# A nanobody against porphobilinogen deaminase

The target is porphobilinogen deaminase from Gammaproteobacteria, possibly a single domain of it.

Target sequence: MDDQRVRALLAPLNHHETATRIFCERAMNNRLQGGCQVPIGSYSELQGDQIWLRALVGEPDGSKMVRGEITGPAIDGEALGTQLAEQLLADGAKEILDELYGNA

Starting nanobody, numbered sequentially along the chain: QVQLVESGGGSVQAGGSLRLSCAASGNISSFQAVGWFRQAPGKEREGVAALNLKYGRTYYADSVKGRFTVSLDNAKNTVYLQMNSLKPEDTALYYCAAGKIIIESRPLSEKYYDYWGQGTQVTVSA

Here is the predicted structure of the unmutated complex.
């Protein structure tokens, strides 16, 4: 069995969990305007058929930060990511991002 | 569909204690947070305590810190609010609520909580 065939057999297993987490985290980051160099952190874990997403938006010096979490079915991961981003924006992250982009 | 049922309310003298229970029909640990809220006559409903179900971190309104304790019994699928040193100002209808979101800086905000119980009355006599 050559390397390429072994990688093809393993790819679905690796991609299943990684893709689920990536799409969730990307949905959250994209909703926050997806800009590079914005101090946005996100991290997710799969817990059975659930996903737990944690995120923060902060100023580069750490003087202001907004943190939040969301949990729900992993199949809904993209929607959960978008929902957390919308709540972060509503609860302080919009002001932080507006200051960073000079929209204040 | 998750249902939440509060119990344990009643009348007590100032300085007394009560423990409220919130029993869930579905798996409470699948939520991000459980919160306790209260509404006194003629006032807006306010957050009292919350529990982040992923870390066990607790949050309390300043008016109840040191007197109230929120906890989870996962085996019984039940969240408790232990209320000690009760004051007449604690008189209210108390609600249990569960939700899938929490923002750390506003952990007692009602908008994170999608499922609500019917409430249980607590009355504290002077």
């Amino acid at each position: 069995m050559d390397d390429q065939r072994v990688r093809a057999l393993l790819a679905p297993l690796n991609h299943h969990e990684t893709a689920t987490r990536i799409f969730c985290e990307r949905a959250m980051n994209n909703r926050l305007q997806g800009g590079c160099q914005v101090p946005i952190g996100s991290y997710s874990e799969l817990q059975g058929d659930q996903i737990w997403l944690r995120a923060l938006v902060g100023e580069p010096d750490g003087s202001k930060m907004v943190r939040g979490e969301i949990t729900g079915p992993a199949i809904d991961g993209e929607a959960l990511g978008t929902q957390l981003a919308e709540q972060l924006l509503a609860d302080g992250a919009k002001e932080i991002l507006d200051e960073l982009y000079g929209n204040a | 569909q998750v249902q939440l049922v509060e119990s344990g309310g009643g009348s007590v003298q100032a300085g007394g204690s009560l423990r409220l229970s919130c029993a869930a029909s579905g798996n409470i640990s699948s939520f991000q947070a459980v919160g306790w809220f209260r509404q006194a006559p003629g006032k807006e409903r306010e957050g009292v305590a919350a529990l982040n179900l992923k870390y066990g971190r607790t949050y309390y309104a300043d008016s109840v810190k040191g007197r109230f304790t929120v906890s989870l019994d996962n085996a019984k699928n039940t969240v408790y609010l232990q209320m000690n040193s009760l004051k007449p100002e604690d008189t209210a209808l108390y609600y249990c609520a569960a939700g899938k979101i929490i923002i750390e800086s506003r952990p007692l905000s009602e908008k994170y909580y999608d499922y609500w119980g019917q409430g249980t009355q607590v009355t504290v006599s002077a």

All structures and binding outcomes here come from computation, and none has been measured.

## The target's strands and helix

Step 1 introduces Q32→R/R106→K/K111→N into the starting nanobody, which serves as the template, and is computed to be unfavorable. In CDR1, R32 forms a salt bridge with target E69 but gives up the glutamine's hydrogen bonds to target T71 and its contact with I70. In CDR3, K106 preserves the salt bridge to target D91, while N111 loses its own. The new charge pair apparently cannot cover these losses.

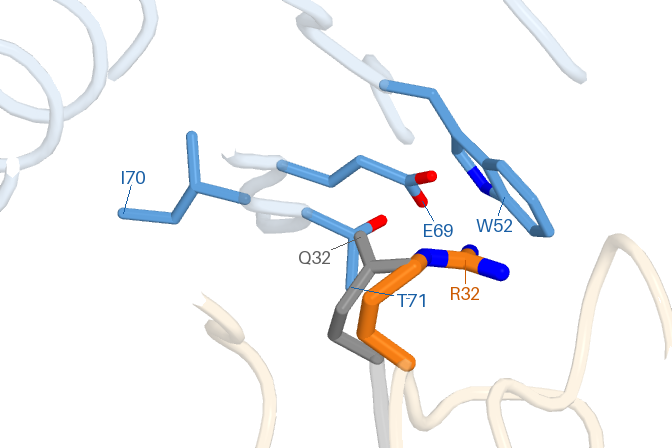
Q32→R near target W52, E69, I70 and T71, with the old side chain gray, the new one orange and target residues blue. The close-ups each come from a single predicted structure, whose polar contacts are dashed; the text goes by what most predictions agree on, which may be fewer bonds.

Step 2, Y55→F/I102→K/S105→K, is computed to be strongly unfavorable, and no reliable pose emerges. Phenylalanine lacks the hydroxyl available to Y55 for its hydrogen bond with target R54. The lysines replace I102, whose backbone pairs with target E69, and S105, which only grazes target D91. Their separate effects are unknown.

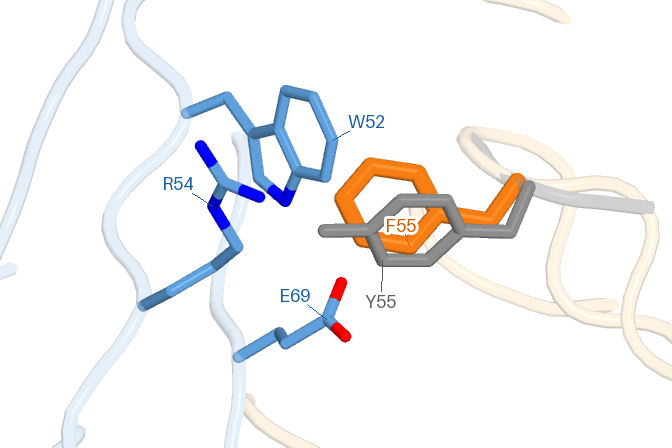
Y55→F overlaid on the template's pose, near target W52, R54 and E69.

The conservative-looking K54→R/I102→L/E104→D of step 3 is also computed to be strongly unfavorable. Binder R54 stays against target W52 and trades contact with T71 for a hydrogen bond to Q47. L102 and D104 keep their backbone bonds to target E69 and R67, but the aspartate lies near E69, a possible source of repulsion. Binder K100 also loses its hydrogen bond to target Q83.

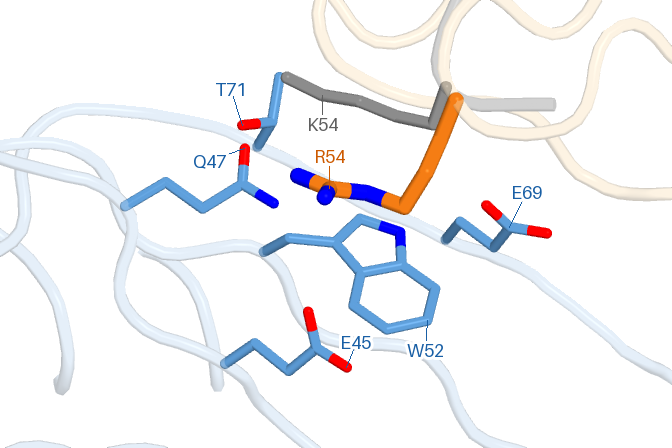
K54→R among target E45, Q47, W52, E69 and T71.

## CDR2 and the target strand around T71

In step 4, N52→S/K100→R is computed to be unfavorable. The shorter serine loses N52's hydrogen bond to target E69. R100 keeps the backbone pairing with target T71 but leaves I70 and Q83. Two salt bridges appear, from binder K54 to target E45 and binder R57 to target E69, so again new charge pairs do not ensure a gain.

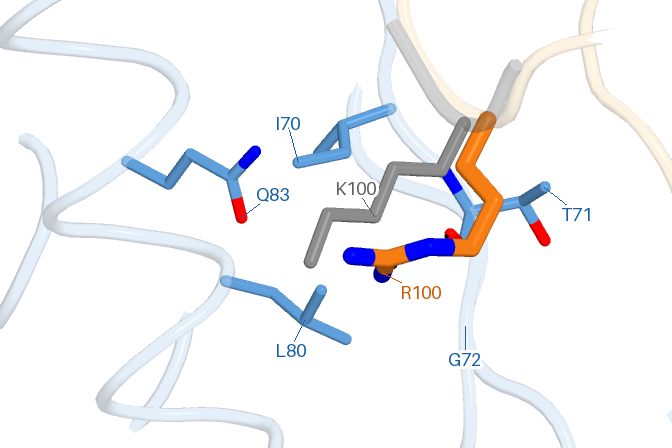
K100→R beside target I70, T71, L80 and Q83.

Step 5 makes Q32→E/I102→W/I103→L, which is computed to be highly unfavorable and leaves the binder's placement uncertain. E32 would put a negative charge where glutamine hydrogen-bonds to target E69. Tryptophan adds bulk at a backbone pairing site, and leucine reshapes the side chain resting against target Q87, L88 and D91. Any of these could contribute.

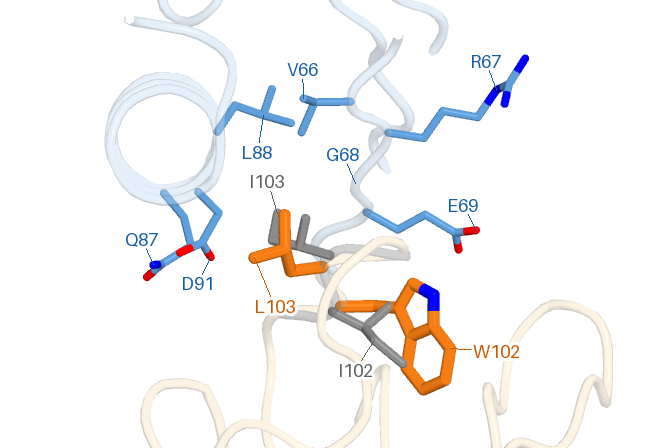
I102→W and I103→L overlaid on the template's pose, near target R67, E69, Q87, L88 and D91.

K54→Y/K100→T, step 6, is computed to be unfavorable. Y54 still lies against target W52 and hydrogen-bonds to E45, but no longer contacts T71. T100 retains only the backbone bond to target T71, and binder Q32 shifts a hydrogen bond from T71 to W52. A looser hold around target T71 may be the cost.

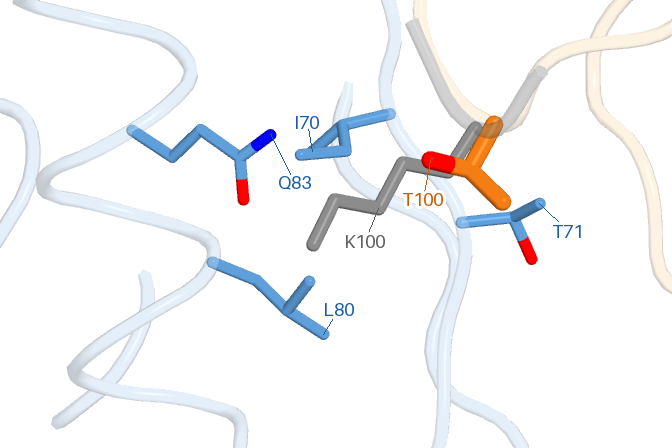
K100→T beside target I70, T71, L80 and Q83.

With K54→N/E104→S, step 7 is computed to be strongly unfavorable, and the complex cannot be modelled with confidence. Both replacements shorten side chains that lie along the target, K54 against W52 and T71, and E104 against R67. Serine also removes a negative charge beside that arginine.

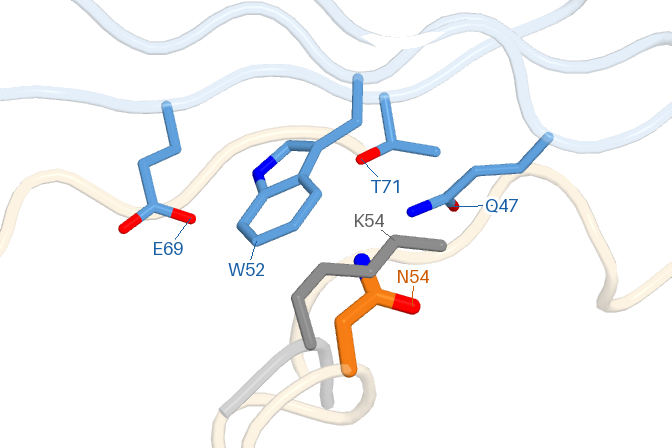
K54→N overlaid on the template's pose, near target Q47, W52, E69 and T71.

## CDR3, from the strand edge to target D91

Step 8, I102→T/E104→R, is computed to be very unfavorable, with no dependable pose. Both positions bond to the target strand through their backbones, which these replacements could in principle still do. However, R104 would set a positive charge beside target R67, and threonine makes position 102 smaller and more polar.

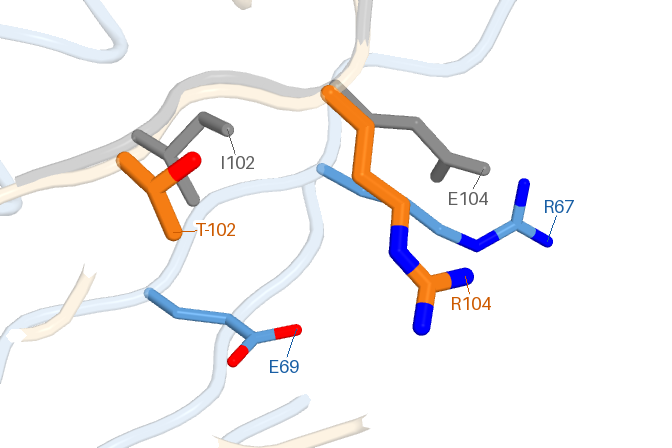
I102→T and E104→R overlaid on the template's pose, near target R67 and E69.

The pair K111→H/Y112→K in step 9 is computed to be strongly unfavorable. H111 loses the salt bridge to target D91, and K112 forms one in place of the tyrosine's hydrogen bond while still touching target Q87. Farther off, binder K100 loses target I70 and Q83. Moving the charge thus seems to disturb the wider loop, though the contacts do not fully explain so large a drop.

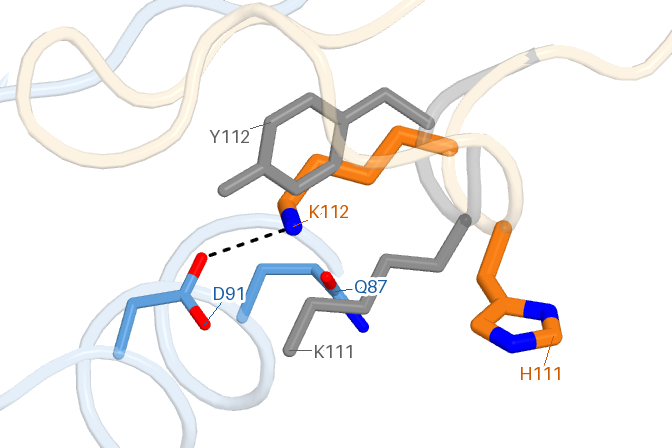
K111→H and Y112→K with target Q87 and D91.

For step 10, S105→N/R106→H is computed to be strongly unfavorable and yields no trustworthy placement. S105 makes little contact, whereas R106 lies against target D91 and forms a salt bridge with it. Histidine, shorter and mostly neutral, is unlikely to do the same.

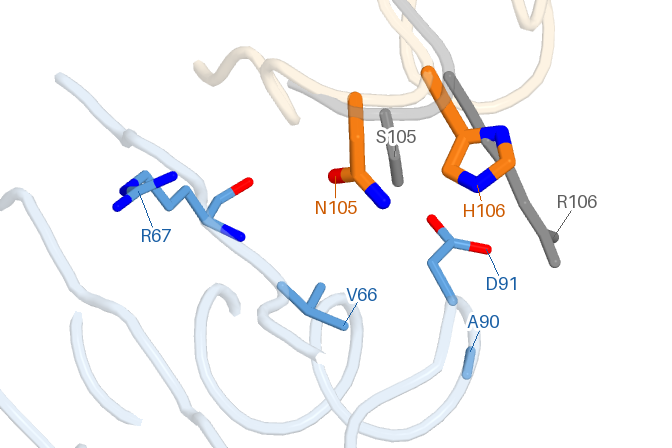
S105→N and R106→H overlaid on the template's pose, near target V66, R67, A90 and D91.

Step 11 combines I102→V/R106→N and is likewise computed to be strongly unfavorable, without a reliable pose. Valine only trims the residue paired with target E69, while asparagine removes the charge facing target D91. Together with step 10, this suggests that position 106 needs a cation, although neither step isolates it.

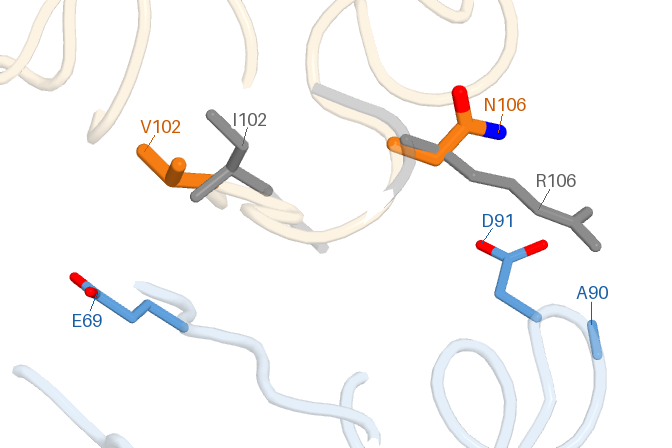
I102→V and R106→N overlaid on the template's pose, near target E69, A90 and D91.

## The binder loops around target W52 and T71

Y55→S/K100→H, in step 12, is computed to be favorable and becomes the template. Serine gives up the tyrosine's contacts with target R54 and E69 and just brushes W52. H100 leaves target I70 and Q83, as R100 and T100 did, but adds a second hydrogen bond to the backbone of T71. That bond may secure the strand pairing, though the gain cannot be assigned to either replacement alone.

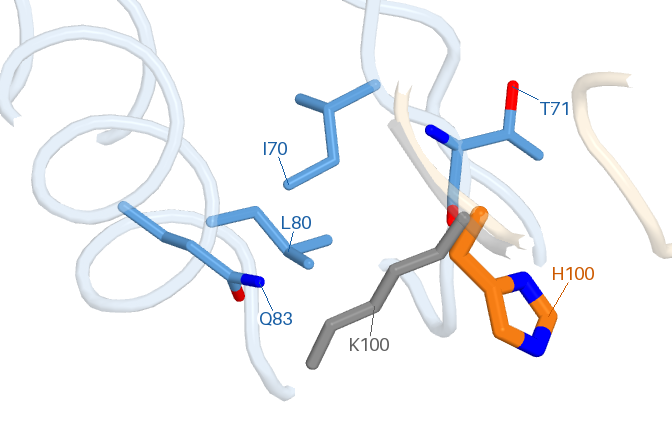
K100→H beside target I70, T71, L80 and Q83.

Step 13, S30→Y/Y112→F, is computed to be about neutral, so the template stays. Y30 gains contact with target Q50. F112 remains against target Q87 but loses D91, and binder I101, I103 and R106 each shed a contact with the helix. These changes may offset each other, or each may matter little.

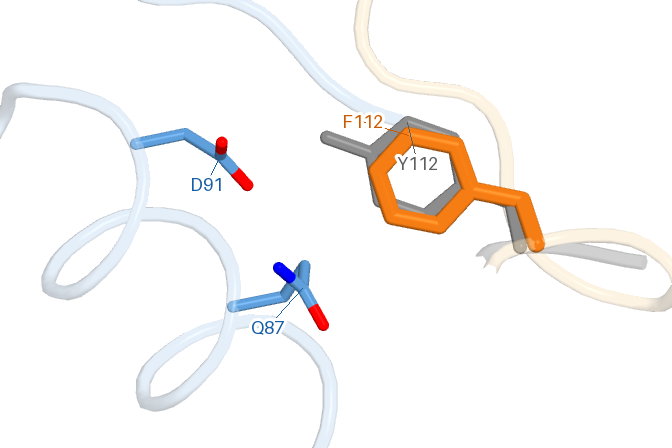
Y112→F with target Q87 and D91.

In step 14, S30→N/Q32→L/Y112→F is computed to be favorable, and all three replacements enter the template. N30, like the serine, only skims target Q50 and T71, and F112 behaves as in step 13. L32 abandons the glutamine's hydrogen bonds yet still covers target E69, I70 and T71. A nonpolar fit against this strand is the likeliest source of the gain, although position 30 changes too.

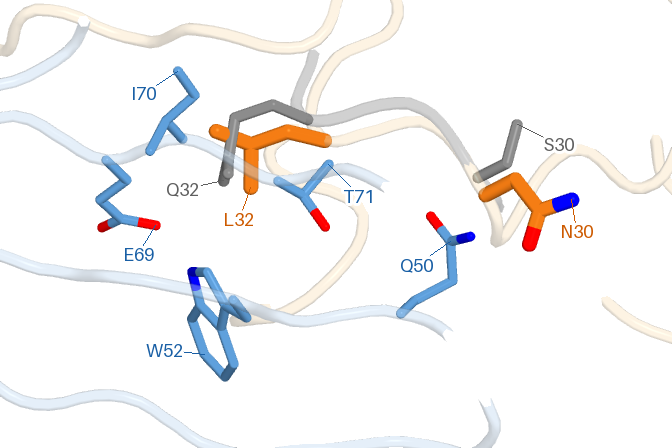
S30→N and Q32→L near target Q50, W52, E69, I70 and T71.

Step 15 applies L32→G/I101→E/R106→N and is computed to be strongly unfavorable, with no credible pose. Glycine removes the side chain covering the target strand, and glutamate puts a charge where I101 meets target I70 and Q83. Asparagine cannot keep the salt bridge to target D91.

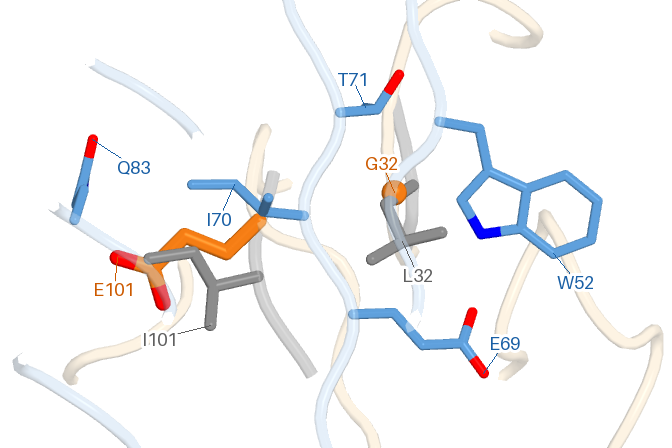
L32→G and I101→E overlaid on the template's pose, near target E69, I70, T71 and Q83.

N30→Y/L32→P/F112→L, step 16, is computed to be unfavorable. Y30 touches target Q50 and bonds through its backbone to T71, and L112 still meets target Q87. P32, however, reaches only target T71 and loses E69 and I70. That reduced coverage may outweigh the added contacts.

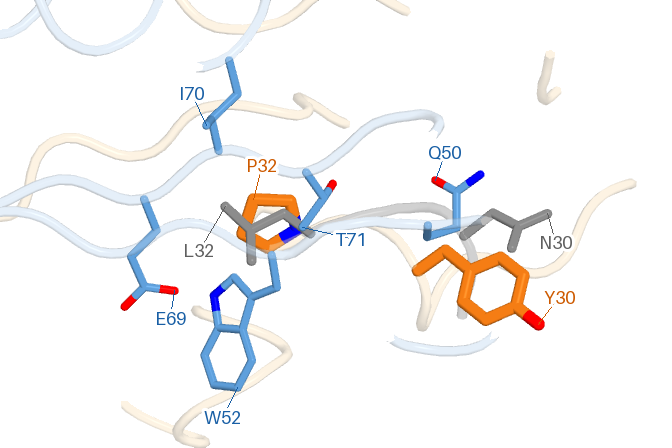
N30→Y and L32→P near target Q50, E69, I70 and T71.

In step 17, N30→D/L32→Q is computed to be unfavorable, even though glutamine restores the hydrogen bonds to target E69, I70 and T71 and D30 contacts target Q50. Burying a polar amide costs its bonds to water, which may explain a preference for leucine. The new charge at position 30 could also be responsible.

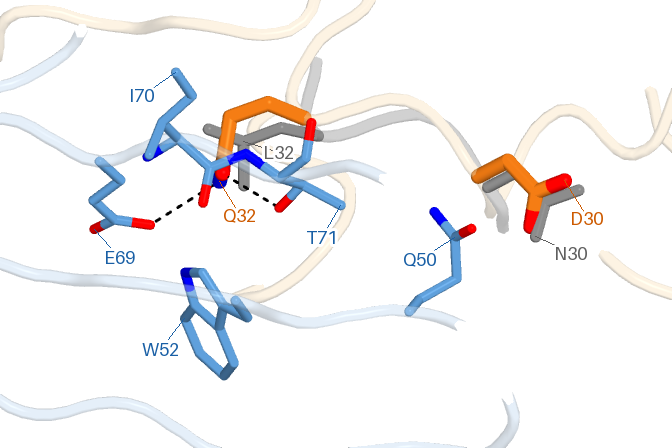
N30→D and L32→Q near target Q50, E69, I70 and T71.

Step 18, L32→K/S55→Y/F112→L, is computed to be strongly unfavorable, and the binder finds no convincing placement. Lysine puts a charge where leucine covers target E69, I70 and T71. Tyrosine returns bulk beside target W52, and leucine replaces the ring against target Q87. The harm cannot be divided among them.

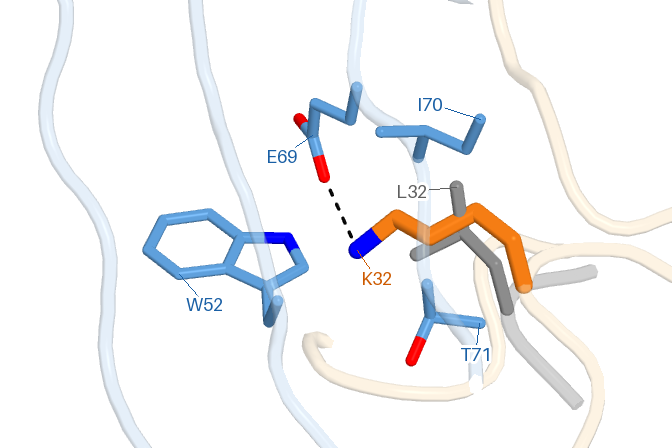
L32→K overlaid on the template's pose, near target W52, E69, I70 and T71.

## The resulting complex

The best design is the template from step 14, carrying S30→N/Q32→L/Y55→S/K100→H/Y112→F. Its interface is modelled with confidence, and its predicted binding is far more favorable than that of the starting nanobody.

Final sequence: QVQLVESGGGSVQAGGSLRLSCAASGNISNFLAVGWFRQAPGKEREGVAALNLKSGRTYYADSVKGRFTVSLDNAKNTVYLQMNSLKPEDTALYYCAAGHIIIESRPLSEKFYDYWGQGTQVTVSA

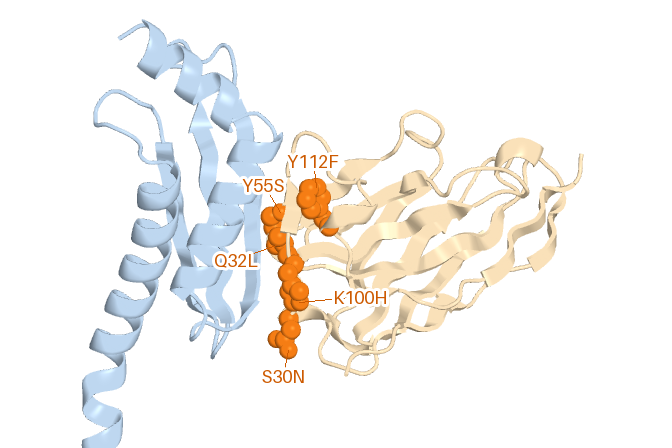
The final complex, with the target pale blue, the binder pale orange and side chains that differ from the start as orange spheres.

## What this target wants from a binder

The predictions favor a CDR3 that runs along the target strand, with binder positions 100, 102 and 104 pairing through their backbones with target T71, E69 and R67. Histidine suits position 100, where it adds a bond to that backbone. I102 and E104 are best kept, since every variant changing either is computed to be much worse, though always alongside other replacements.

Toward the target helix, the predictions favor nonpolar side chains: I101 against I70 and Q83, I103 against Q87 and D91, and an aromatic ring at 112 against Q87. A long cation at 106, preferably arginine, supplies the salt bridge to target D91.

In CDR1, leucine at 32 is favored over the strand, while position 30 makes little contact. In CDR2, N52 hydrogen-bonds to target E69, and K54 and a small residue at 55 lie against target W52.

The predictions argue against charge, glycine or proline at binder position 32, against removing the charge at 106, and against adding salt bridges or hydrogen bonds at the expense of a close fit along the strand.